# Exploring a minibinder for a bacterial DUF1731 domain-containing protein

Target sequence: MAIFRFGVVLARDGGALQQMLPPFKLGLGGPIAGGKQGFSWIHIEDLMQAYRFVIEKKLDGIFNLTAPQITDNALFTKELGAALNRPAVMPIPAFGLRLAYGEGATSLTSGQKVLPERLLNEGFEFRYPDLKKAFGDLFR

Starting binder: EEYLEVALIFLLLVALEMAFNKGPGIATVTFDLEEFEEIYEEIKNMSPEELAEYAREYYFYLRRSNQ

Predicted starting complex, target first:
Amino acid sequence: MAIFRFGVVLARDGGALQQMLPPFKLGLGGPIAGGKQGFSWIHIEDLMQAYRFVIEKKLDGIFNLTAPQITDNALFTKELGAALNRPAVMPIPAFGLRLAYGEGATSLTSGQKVLPERLLNEGFEFRYPDLKKAFGDLFR
Amino acid sequence: EEYLEVALIFLLLVALEMAFNKGPGIATVTFDLEEFEEIYEEIKNMSPEELAEYAREYYFYLRRSNQ
């Protein structure tokens, strides 16, 4: 039996990333609530390959399916703005995010930093271990 | 192989349902290969839409069973 814990899944055609894009594409993106909260994420291809890895090797236990780059909101915001070639320096207060996204905003202001220790110890190799590589694929 | 491909697609669909319904944050999926073997014959021939609906119902089943 395997237990998978995963962060924000980054995909080209859906999910949280697509909901974030409009303000960033307009140059209106920026750090949320100071930007120090953790932001655990994984590229959709790495999510699928990690599932395959665990199942094919018949591994048991708890697996964190998150990219190995320790990421906070500030880093995520910076890398997303850079990937879109747009400024991302407009601070977003928590109340503005609640108006746009409701209760989902709470997770954006209080996230955790989760590391894929079990996957790395078992020898899993991430194809997109950092945001530059992930966004390079997602926005090509 | 088809068995593995179906397992991977099913797991992905369940994970996405959890992520979308819980919002951003850490989501948890439990996978038991023996339980999957029991449902594989039902789902292996489903269309993508049918499988997505099945994964949605399976996600809600898992939530109730963990209470």

Every structure and outcome here is a model's prediction, not an experimental result.

## p.Pro24Ala/p.Ile26Val/p.Ala27Leu

If the binder carries these replacements, does its predicted binding get stronger?

Prediction: No, it weakens instead.

In the starting binder, our first working design, loop residue Pro24 touches target Leu108, and Ile26 touches target Arg5 and Val114. Binder Ala27 pairs backbone to backbone with target Phe6, where leucine may be too bulky. The mutant cannot be placed reliably, so that remains an inference.

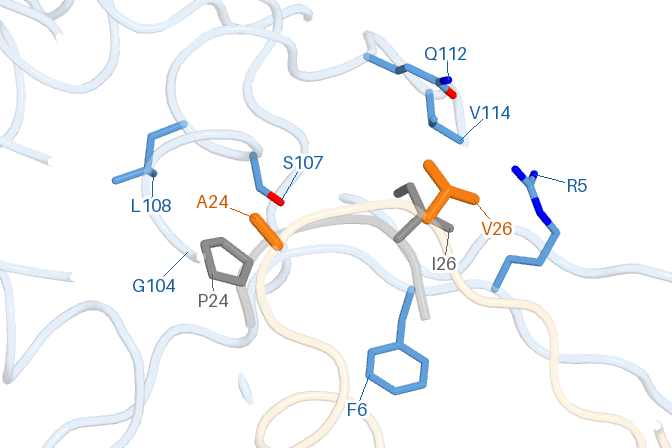
p.Ile26Val/p.Pro24Ala overlaid on the earlier pose near target Arg5, Leu108 and Val114, with old side chains gray, new ones orange and target residues blue. In every panel, a dashed line is a polar contact in that particular model; some don't hold up in repeat predictions, and the text doesn't count them.

## p.Leu8Ile/p.Pro24His/p.Ala27Phe

Quick question: is this mutant expected to bind better?

Prediction: No, it binds worse.

Leu8, in the binder's first helix, rests against target Met48, Tyr51 and Arg52. The new contacts are uncertain, but isoleucine suits helices less well, and a ring at binder position 27 could crowd target Phe6.

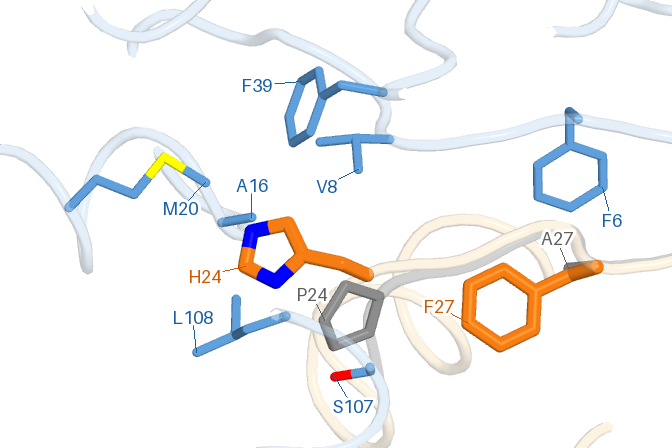
p.Pro24His/p.Ala27Phe near target Phe6 and Leu108.

## p.Leu8Pro/p.Ala27Asn/p.Phe31Tyr

With these changes, does the modelled binder become less sticky?

Prediction: Yes, less sticky.

Binder Phe31 hydrogen-bonds through its backbone to target Ala2 and nestles against target Phe4 and Ile55. No dependable arrangement emerges for the mutant. Tyrosine's hydroxyl may suit that greasy patch poorly, and proline probably distorts the helix.

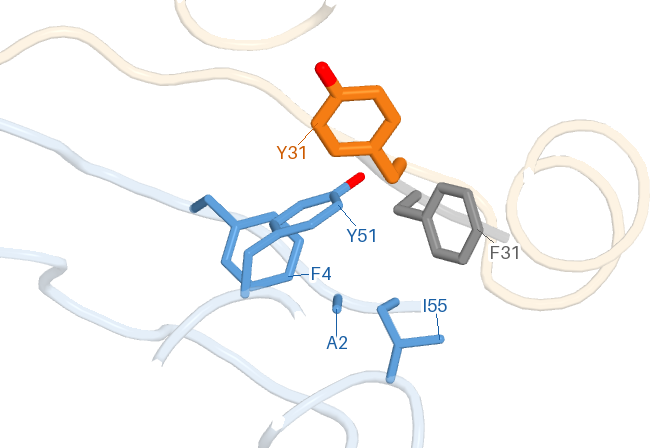
p.Phe31Tyr beside target Ala2, Phe4 and Ile55.

## p.Leu8Thr/p.Leu11Lys/p.Ile26Glu

Which direction does predicted affinity move with these replacements?

Prediction: Downward.

Binder Leu8 and Leu11 both lean on target Tyr51. All three replacements trade hydrophobic side chains for polar or charged ones, plausibly costing packing. Binder Glu26 might seem a partner for target Arg5, but the mutant's placement is too uncertain to tell.

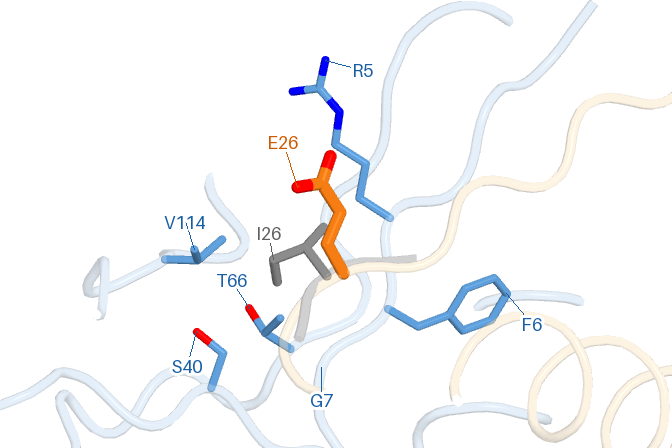
p.Ile26Glu near target Arg5 and Val114.

## p.Leu4His/p.Leu8Phe/p.Leu16Met

Is this a gain-of-affinity mutant in the model?

Prediction: No, it reduces affinity.

Binder Leu4 lies against target Arg52, Ile55 and Glu56, while binder Leu16 only grazes target Val9. Two rings on successive helical turns may fit poorly, though no trustworthy structure shows it.

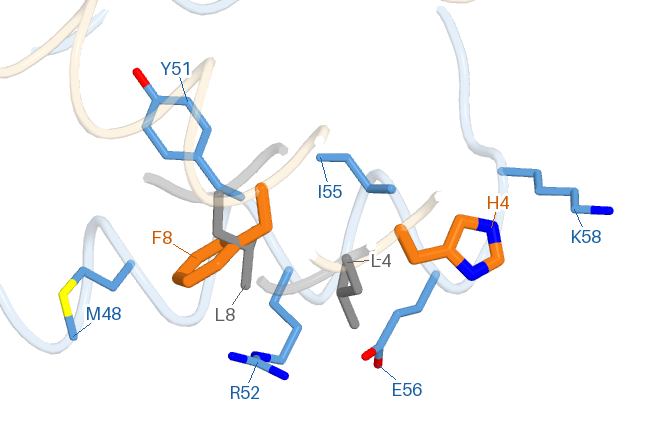
p.Leu8Phe/p.Leu4His facing target Tyr51, Arg52 and Ile55.

## p.Leu12Phe/p.Phe20His/p.Phe31Trp

If the binder takes on this trio, does computed binding strengthen?

Prediction: No, it weakens.

Binder Leu12 meets target Ile44 and Met48, and binder Phe20 covers target Gly15. The mutant's contacts are unresolved, but enlarging positions 12 and 31 could overfill the interface.

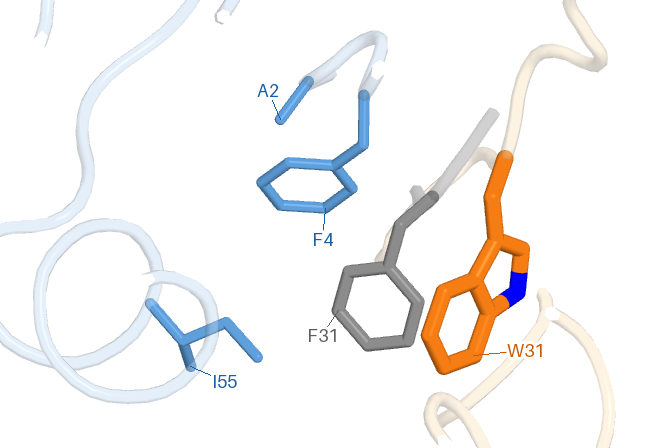
p.Phe31Trp overlaid on the earlier pose, with target Ala2, Phe4 and Ile55.

## p.Leu8Phe/p.Leu12Ile/p.Gly25Gln

Do these replacements make the modelled binder bind better?

Prediction: No, it binds worse.

Binder Gly25 skims target Phe6, Gly7 and Val8. Glutamine may restrict that loop, and binder Phe8 may crowd the target helix. Without a reliable pose, the cause stays open.

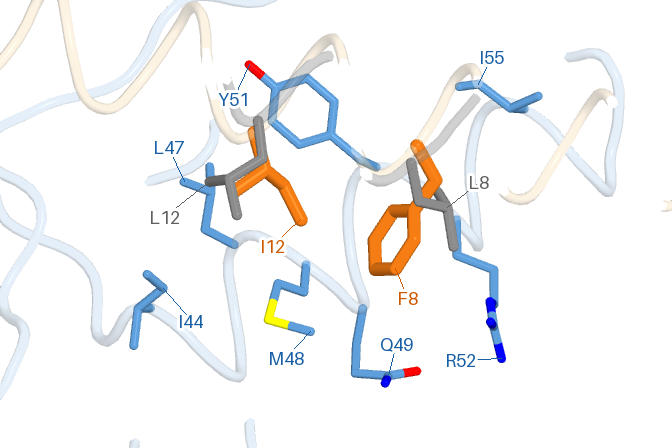
p.Leu8Phe/p.Leu12Ile opposite target Ile44, Met48 and Tyr51.

## p.Ala19Asp/p.Phe20Glu/p.Val29Leu

Is this mutant predicted to be less sticky?

Prediction: No, it becomes stickier.

Binder Ala19 has no steady partner, whereas Asp19 touches target Val8, Val9 and Ala16, hydrogen-bonding to the backbones of the latter two. Binder Glu20 keeps the contact with target Gly15, adds a hydrogen bond to its backbone, and bonds through its own backbone to target Gln19. Binder Leu29 stays paired with target Phe4 but loses valine's contact with Phe6.

Carboxylates suit exposed backbone NH groups, which may explain the gain, although no replacement is tested alone. This mutant becomes the working design.

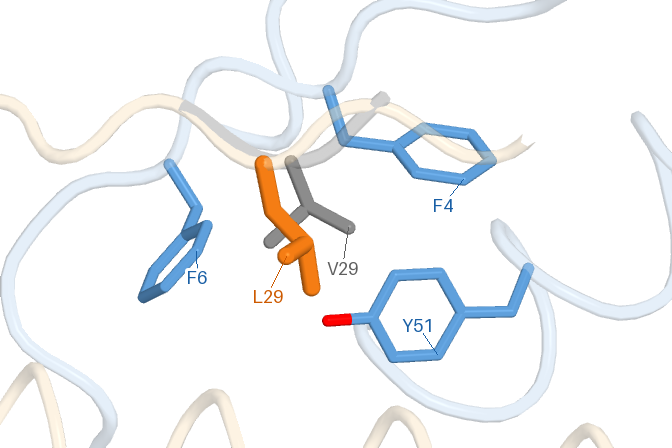
p.Val29Leu near target Phe4, Phe6 and Tyr51.

## p.Glu2Asp/p.Leu8Gly/p.Leu12Ala

Which way does computed affinity move here?

Prediction: Upward.

Binder Gly8 only brushes target Tyr51 and Arg52, where leucine packs. Position 12 trades target Ile44 and Leu47 for Met48, position 2 still lacks a steady partner, and binder Glu5 loses a salt bridge to target Arg52. These contacts do not explain the gain, though smaller residues might let the helix settle better. All three replacements carry forward.

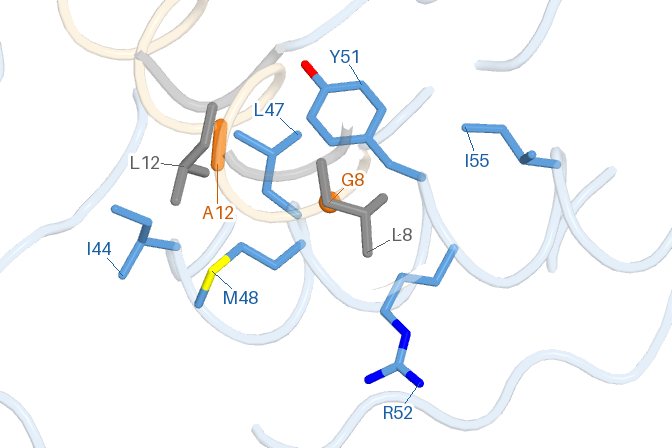
p.Leu12Ala/p.Leu8Gly facing target Ile44, Met48 and Arg52.

## p.Ala7Arg/p.Leu16Gln/p.Phe31Arg

Does this combination bring a predicted gain of affinity?

Prediction: No, it greatly reduces affinity.

In the working design, Ala7 grazes target Ile55, Leu16 contacts target Val9 and Ile44, and Phe31 covers target Phe4 and Ile55. The mutant has no convincing pose, perhaps because polar and charged groups now face these hydrophobic patches.

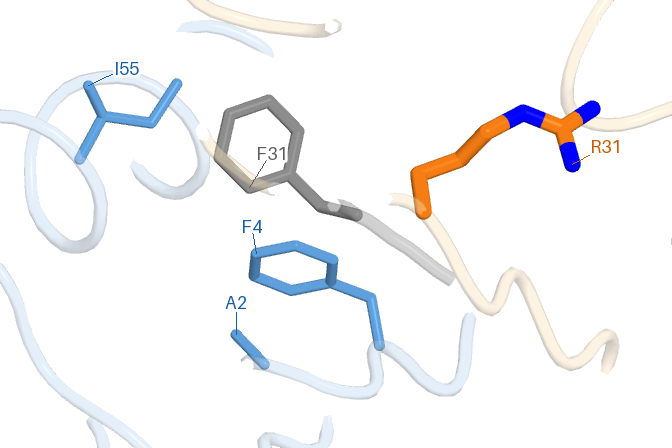
p.Phe31Arg beside target Ala2, Phe4 and Ile55.

## p.Leu16Tyr/p.Asp19His/p.Thr30Tyr

If the binder carries these three rings, is stronger binding expected?

Prediction: No, it weakens sharply.

Histidine probably cannot reproduce binder Asp19's hydrogen bonds, and tyrosine may not fit Leu16's spot. Binder Thr30, which touches target Met1, changes too. The new geometry is too uncertain to apportion blame.

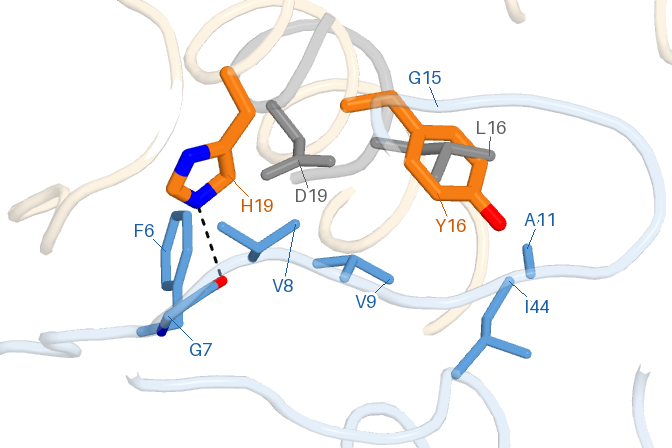
p.Asp19His/p.Leu16Tyr near target Val8, Val9 and Ile44.

## p.Gly8Glu/p.Asp19Asn/p.Phe31Ala

Quick question: does this set improve modelled binding?

Prediction: No, it binds far worse.

Alanine lacks the ring that binder Phe31 sets against target Phe4 and Ile55. Asparagine removes the charge facing the target's backbone at Val9 and Ala16, and glutamate adds bulk near target Met48. Any could hurt, and the new contacts cannot be assigned.

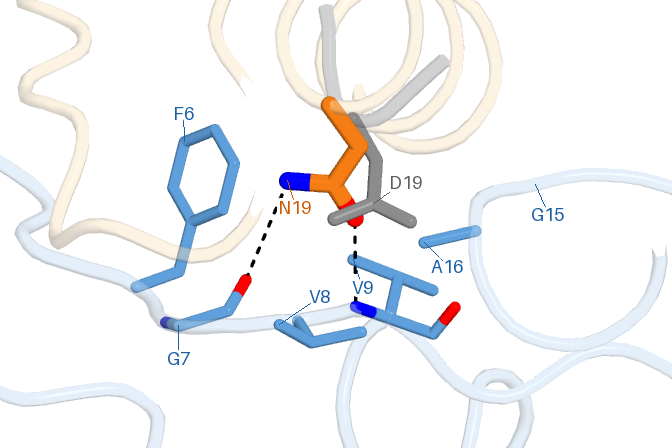
p.Asp19Asn among target Val8, Val9 and Ala16.

## p.Leu4Phe/p.Glu20Lys/p.Leu51Arg

With these replacements, does predicted stickiness fall?

Prediction: No, it stays about the same.

Binder Phe4 keeps leucine's contacts with target Ile55 and Glu56 and adds Arg52, which also gains a salt bridge from binder Asp2. Binder Lys20 loses target Gly15 but retains its backbone bond to Gln19. Binder position 51 has no steady contact either way. Gains and losses may cancel, and the working design stands.

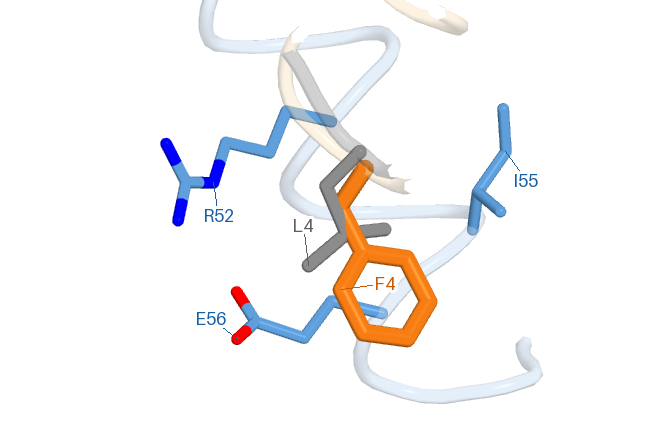
p.Leu4Phe against target Arg52, Ile55 and Glu56.

## p.Ala15Gln/p.Leu16Pro/p.Asp19Phe

In which direction is affinity expected to move?

Prediction: Steeply downward.

Binder Ala15 sits against target Phe6, where glutamine may lack room. Proline likely disrupts the helix, and phenylalanine's side chain cannot make aspartate's hydrogen bonds. No reliable mutant structure distinguishes these possibilities.

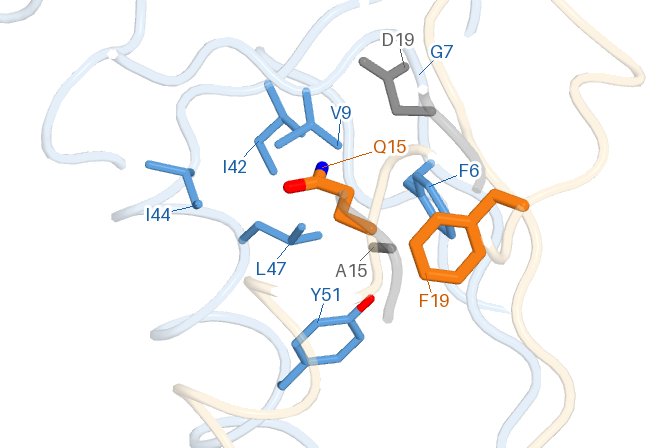
p.Asp19Phe/p.Ala15Gln overlaid on the earlier pose near target Phe6, Val9 and Tyr51.

## p.Ile9Lys/p.Ala15Ser/p.Ile26Met

Is this a predicted gain-of-affinity mutant?

Prediction: Yes, affinity improves greatly.

Binder Lys9 packs against target Met48, which isoleucine hardly reaches. Binder Ser15 keeps the contact with target Phe6 and adds a hydrogen bond to target Tyr51. Binder Met26 retains target Arg5 and Val114 while reaching Phe6 and Thr66. Longer, flexible chains and a small hydroxyl may all contribute, and all three join the working design.

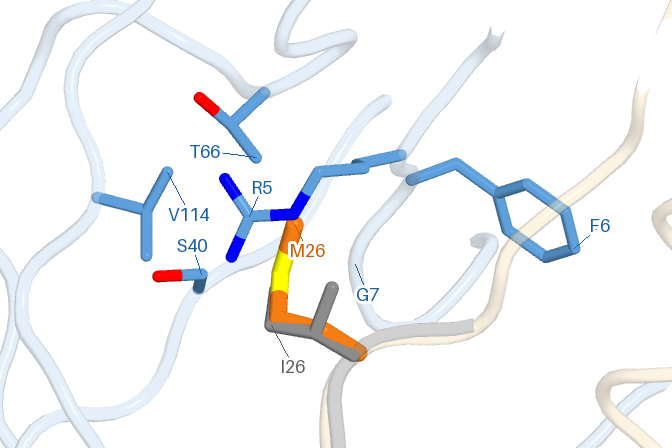
p.Ile26Met among target Arg5, Phe6, Thr66 and Val114.

## p.Leu4Gln/p.Ser15Ala/p.Leu16Phe

If the binder carries these changes, does modelled binding get stronger?

Prediction: No, it gets much weaker.

Binder Gln4 loses target Ile55, Ala15 gives up the hydrogen bond to target Tyr51, and Phe16 loses target Ile44. Binder Glu20's backbone bond to target Gln19 also disappears. This fits a useful role for serine without isolating it.

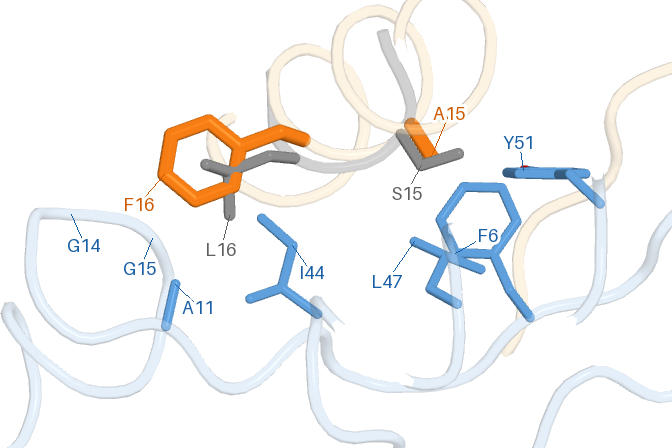
p.Leu16Phe/p.Ser15Ala near target Phe6, Ile44 and Tyr51.

## The resulting design

The best design combines p.Ala19Asp/p.Phe20Glu/p.Val29Leu, p.Glu2Asp/p.Leu8Gly/p.Leu12Ala and p.Ile9Lys/p.Ala15Ser/p.Ile26Met. It is predicted to bind far better than the start, with a confidently modelled interface.

Final binder: EDYLEVAGKFLALVSLEMDENKGPGMATLTFDLEEFEEIYEEIKNMSPEELAEYAREYYFYLRRSNQ

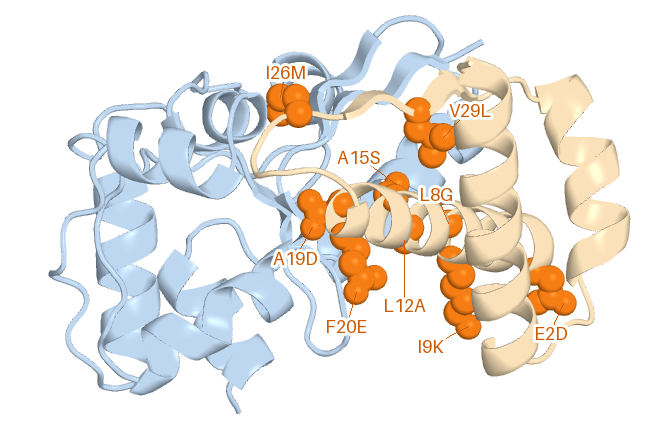
The final complex, with the target pale blue, the binder pale orange and side chains that differ from the start as orange spheres.

## What this target wants

The predictions favor a binder strand whose positions 27, 29 and 31 pair with the target backbone at Phe6, Phe4 and Ala2, with a small residue at 27 and phenylalanine at 31. In the preceding binder loop, they favor Pro24 and a flexible hydrophobic Met26.

Along the binder helix, they favor hydrophobic residues at 4, 11 and 16, small ones at 8 and 12, and a long chain at 9. Binder Ser15 offers a hydroxyl to target Tyr51, and Asp19 offers a carboxylate to the target backbone at Val9 and Ala16. Position 20 appears more tolerant.

Because replacements come in groups, each preference is an inference. The predictions argue against helix prolines, bulk at 27, polar swaps at 11 or 16, and giving up binder Asp19 or Phe31.